Designing an antibody against a Pedobacter response regulator

How does an antibody grip a surface where greasy side chains sit beside charged ones? This site on a Pedobacter response regulator mixes leucines, isoleucines and aromatic rings with lysines and acids. Covering nonpolar surface is generally favorable, but taking water away from a charge is costly unless a partner replaces it.

Target sequence: MKRTRAIVVDDDKLVLFIHKIMIEDCRPVWDTDYFPDGQSALDYINAQASKEINFIIFLDISMPGLNGWEMLDELEKNPFYNQMFVVLVTAFNSAEDKIKSARYKQVKAHIAKPFKTNDFNLLKSNESLAPFFENSVSTENIS

Starting antibody Fv: VH: QVQLVQSGAEVKKPGASVKVSCKASGYTAEYNLDHWVRQAPGQGLEWMGYIIASLSSTKYNEKFRGKATMTSDTSASTAYMELSSLRSDDTAVYYCARNASGGLTMAYWGQGTTVTVSS VL: DIVMTQSPSTLSASVGDRVTITCKASQDIGDALAWYQQKPGKAPKLLISDATSLQSGVPSRFSGSGSGTEFTLTISSLQPDDFATYFCQQYFNDPATFGQGTKLEIK

All structures and binding effects described here are computed, not measured. Residues are numbered sequentially along each chain, without an antibody numbering scheme. Each candidate is compared with the current lead, initially the starting design.

1. What's the likely effect of heavy-chain S57→G? Likely a loss in binding. This CDR-H2 serine only grazes target I21 and D25, yet with glycine no reliable bound structure emerges. Such faint contacts hardly explain the loss, though glycine may make the loop too flexible. The serine stays.

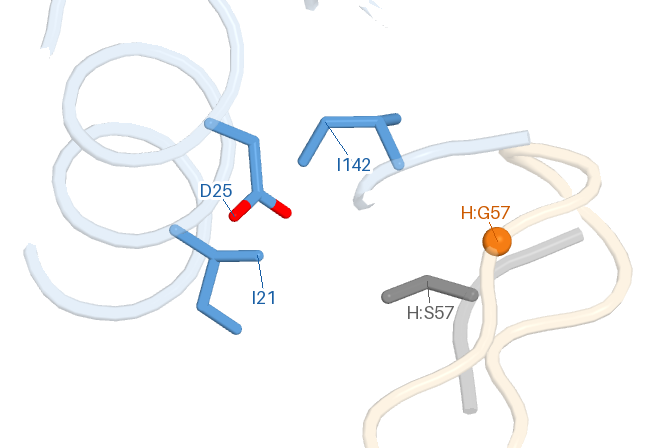
Heavy-chain S57→G near target I21 and D25, with the old side chain in gray, the new in orange and target residues in blue. Each close-up shows one of several predicted models, with close polar atoms joined by dashes; the description keeps to bonds found in a majority of the models.

2. Does heavy-chain Y50→E make the antibody less effective at binding? Yes, it is predicted to be less effective. The CDR-H2 tyrosine rests against target F17 and I21, whereas the glutamate version cannot be placed with confidence. A negative charge is probably a poor replacement for a ring beside these nonpolar residues, and the edit is dropped.

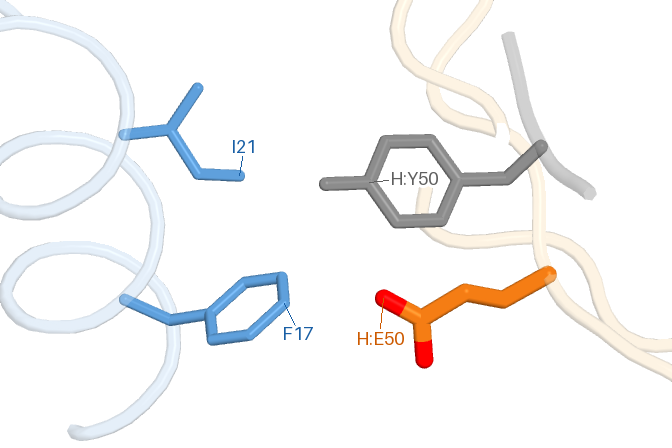
Heavy-chain Y50→E with target F17 and I21.

3. Does heavy-chain S57→Q improve binding, or is it a liability? Neither; it is modelled as neutral. Glutamine lies against target I21 and M22, where serine only skims I21 and D25. Restraining a longer polar side chain may cost as much as the contact returns. The current lead is unchanged.

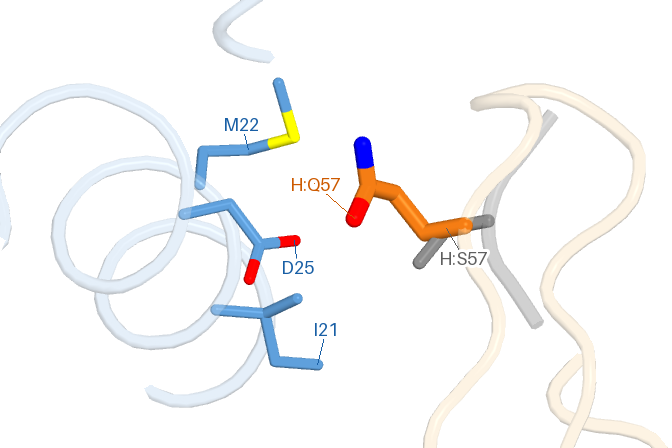
Heavy-chain S57→Q with target I21, M22 and D25.

4. What should we expect from light-chain D50→Q? Weaker predicted binding. The CDR-L2 aspartate sits against target K13 and forms a salt bridge with it, while the glutamine candidate yields no dependable complex. Glutamine can hydrogen-bond but cannot offset lysine's charge, which suggests that the charge pairing matters. The aspartate is retained.

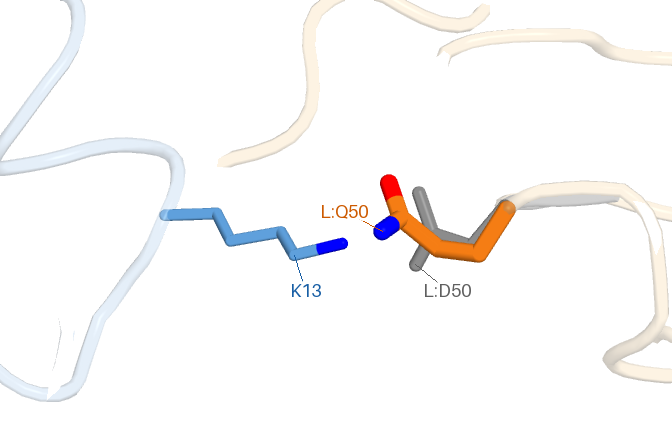
Light-chain D50→Q beside target K13, with the variant overlaid on the earlier design's pose.

5. Does heavy-chain L55→V render the binder less effective? No; it is computed to be about equally effective. In CDR-H2, leucine touches target I18 and M22, and the shorter valine keeps only M22. Meanwhile heavy-chain Y31 gains a hydrogen bond to the backbone of target F115, perhaps compensating. The current lead keeps its leucine.

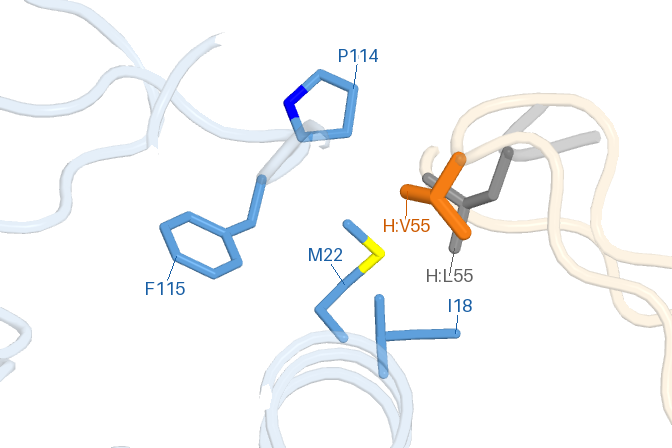
Heavy-chain L55→V with target I18, M22, P114 and F115.

6. Is light-chain A32→Y a help or a liability? It improves predicted binding greatly. This CDR-L1 alanine makes no lasting contact with the target, whereas tyrosine reaches target K13. Lysine has a long hydrocarbon stem, and a ring can plausibly cover it while leaving the charged tip free for salt bridges. This candidate becomes the current lead.

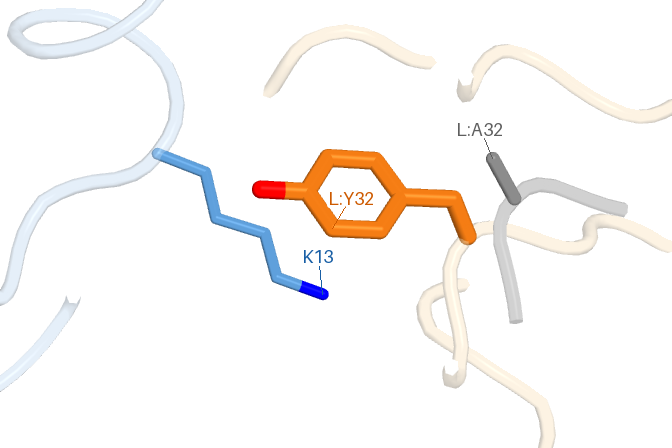
Light-chain A32→Y beside target K13.

7. What's the likely effect of light-chain Y32→W? No real change is predicted. Tryptophan preserves the contact with target K13 and adds L16, and light-chain N93 gains a hydrogen bond to target K20. These additions bring no clear benefit, so either ring may already supply what the position needs. Tyrosine remains.

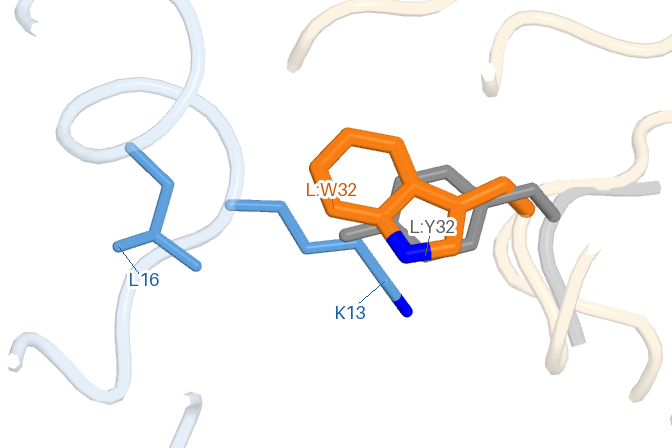
Light-chain Y32→W with target K13 and L16.

8. Does light-chain G30→Y make binding less effective? No, more effective, according to the prediction. The CDR-L1 glycine has no consistent target partner, but tyrosine settles against target P36, and proline rings often pair well with aromatics. Heavy-chain I52 also picks up target F17, although light-chain D94 comes close to the similarly charged target E24. The edit is carried forward.

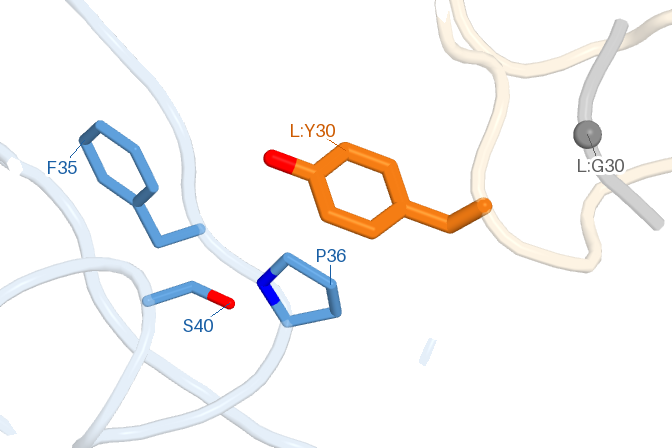
Light-chain G30→Y with target F35, P36 and S40.

9. Does light-chain Y32→N improve binding, or is it a liability? It's a predicted liability. Tyrosine now contacts target K13 and P36, and asparagine trades both for a hydrogen bond to K13. Elsewhere, light-chain Y30 leaves target P36, heavy-chain I52 leaves target F17, and heavy-chain K59 loses its salt bridge to target E24. A small polar group apparently cannot stand in for a ring, so tyrosine stays.

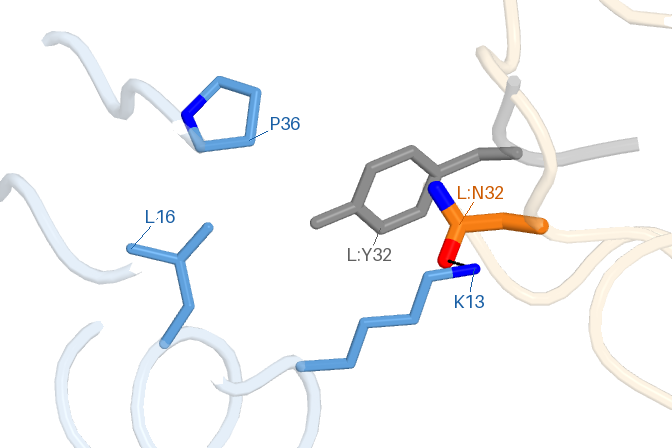
Light-chain Y32→N with target K13, L16 and P36.

10. What is heavy-chain Y31→S likely to do? It is expected to weaken binding. Both residues touch target I18 from CDR-H1, but the surroundings shift. Heavy-chain I52 exchanges target F17 for I18, heavy-chain Y50 loses target I21, and the bridge from heavy-chain K59 to target E24 breaks. Light-chain F92 gains packing and a backbone hydrogen bond with target Y34, seemingly too little in return. The tyrosine may help seat the whole interface, and it is kept.

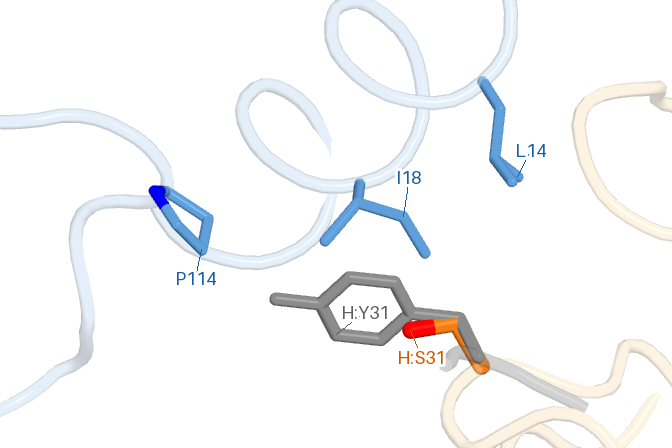
Heavy-chain Y31→S with target L14, I18 and P114.

11. Does heavy-chain I52→F leave the antibody less able to bind? No, modelled binding improves. The CDR-H2 isoleucine meets target F17 and I21, while phenylalanine meets F17 and I18 and may fill this greasy patch better. Heavy-chain Y31 gains target L14, and heavy-chain L55 takes over target I21 from heavy-chain Y50. Light-chain D94 also no longer crowds target E24, possibly easing repulsion. This becomes the current lead.

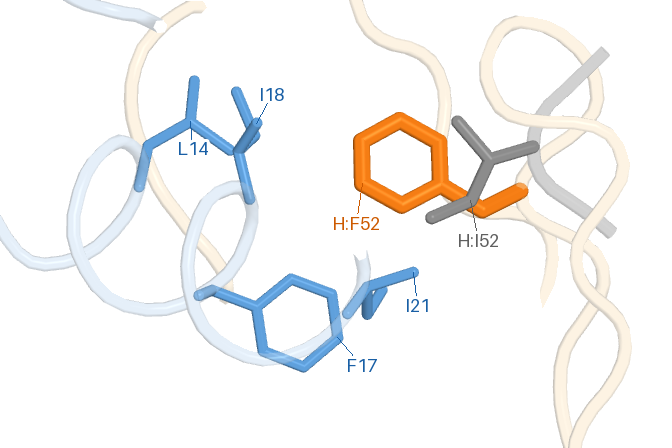
Heavy-chain I52→F with target L14, F17, I18 and I21.

12. Does light-chain F92→G help binding or hinder it? It is predicted to hinder it. The CDR-L3 phenylalanine only brushes target Y34 and P36, and glycine makes no stable contact. Light-chain Y30 also loses target P36 and S40, while target L14 passes from heavy-chain Y31 to heavy-chain F52. The ring at light-chain position 92 may therefore brace its neighbors, and it stays.

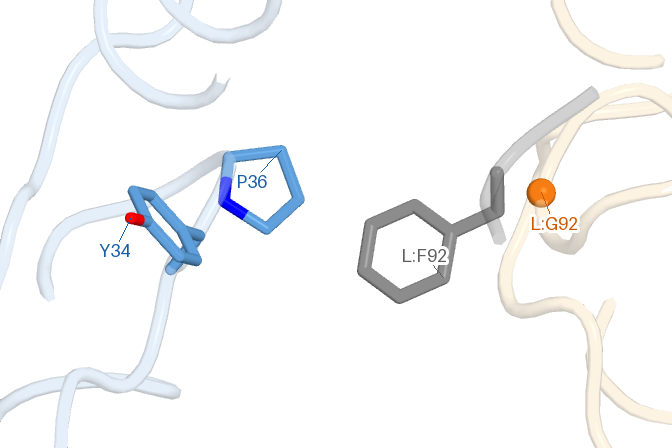
Light-chain F92→G with target Y34 and P36.

13. What's the likely effect of light-chain Y30→K? A large loss in predicted binding. Tyrosine lies against target P36 and S40, but lysine finds no lasting partner. Light-chain Y32 loses target P36 too, and target L14 again shifts from heavy-chain Y31 to heavy-chain F52. A flexible, charged chain seems ill suited to covering the proline. The current lead stands.

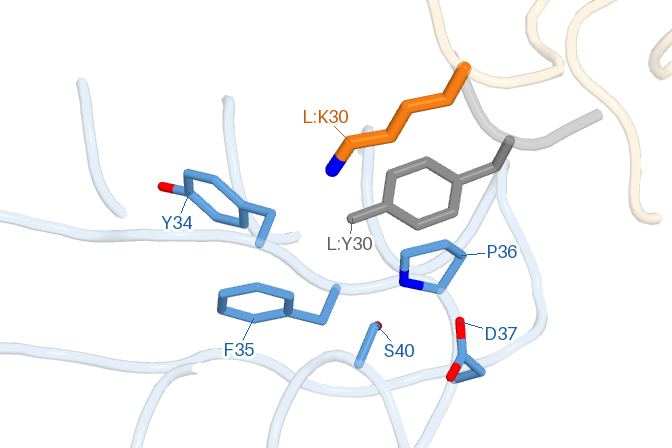
Light-chain Y30→K with target Y34, P36, D37 and S40.

14. Does light-chain F92→W render the binder less effective? No, it is computed to be more effective. Where phenylalanine just skims target Y34 and P36, tryptophan presses against both and reaches L16. The larger ring probably closes a gap, outweighing the lost contact between light-chain Y30 and target S40. The edit joins the current lead.

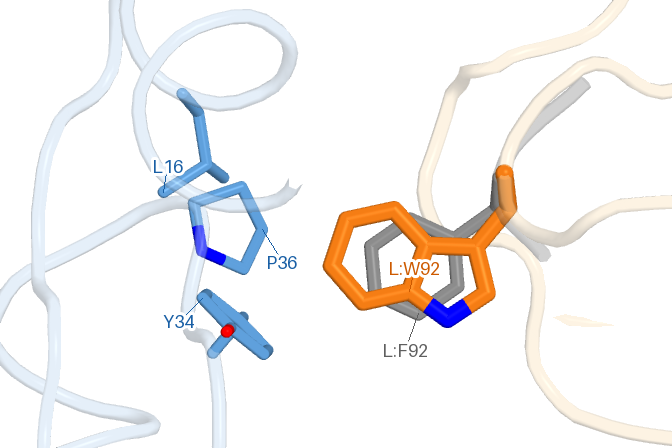
Light-chain F92→W with target L16, Y34 and P36.

15. Does light-chain Y30→N improve binding, or is it a liability? It is predicted to be a severe liability. Tyrosine covers target P36, whereas asparagine scarcely reaches P36 and D37. Light-chain W92 also loses target L16, heavy-chain Y31 loses target L14, and heavy-chain K59 no longer pairs with target E24. As with lysine, removing the ring appears to unsettle both chains, and the edit is dropped.

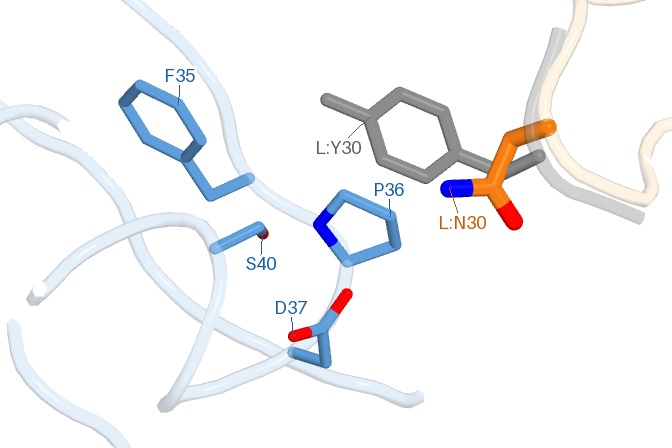
Light-chain Y30→N with target F35, P36, D37 and S40.

Which design comes out best overall? Candidate 14, which combines light-chain G30→Y/A32→Y/F92→W with heavy-chain I52→F. It is predicted to bind far better than the start, and its interface is modelled with confidence.

Final sequence: VH: QVQLVQSGAEVKKPGASVKVSCKASGYTAEYNLDHWVRQAPGQGLEWMGYIFASLSSTKYNEKFRGKATMTSDTSASTAYMELSSLRSDDTAVYYCARNASGGLTMAYWGQGTTVTVSS VL: DIVMTQSPSTLSASVGDRVTITCKASQDIYDYLAWYQQKPGKAPKLLISDATSLQSGVPSRFSGSGSGTEFTLTISSLQPDDFATYFCQQYWNDPATFGQGTKLEIK

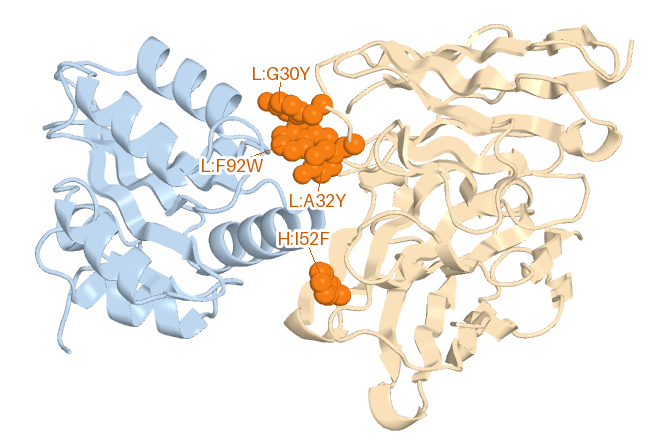
The whole final complex, with the target in pale blue, the antibody in pale orange and side chains that differ from the start as orange spheres.

What does this target want from a binder? The predictions favor aromatic and aliphatic cover over target L14, F17, I18 and I21. Heavy-chain Y31, L33, Y50, F52, L55 and L104 provide it, with phenylalanine preferred to isoleucine at position 52. On the light chain they favor large rings: tyrosine at 30 against target P36, tyrosine or tryptophan at 32 against target K13, and tryptophan at 92 across target L16, Y34 and P36. Opposite charges complete the modelled interface, as light-chain D31 and D50 pair with target K13 and heavy-chain K59 pairs with target E24.

The predictions disfavor replacing the interface rings with small or charged residues, neutralizing light-chain D50, or putting glycine at heavy-chain position 57. Valine at heavy-chain 55 and glutamine at heavy-chain 57 are tolerated without benefit, so an added contact alone is no reason to expect tighter binding.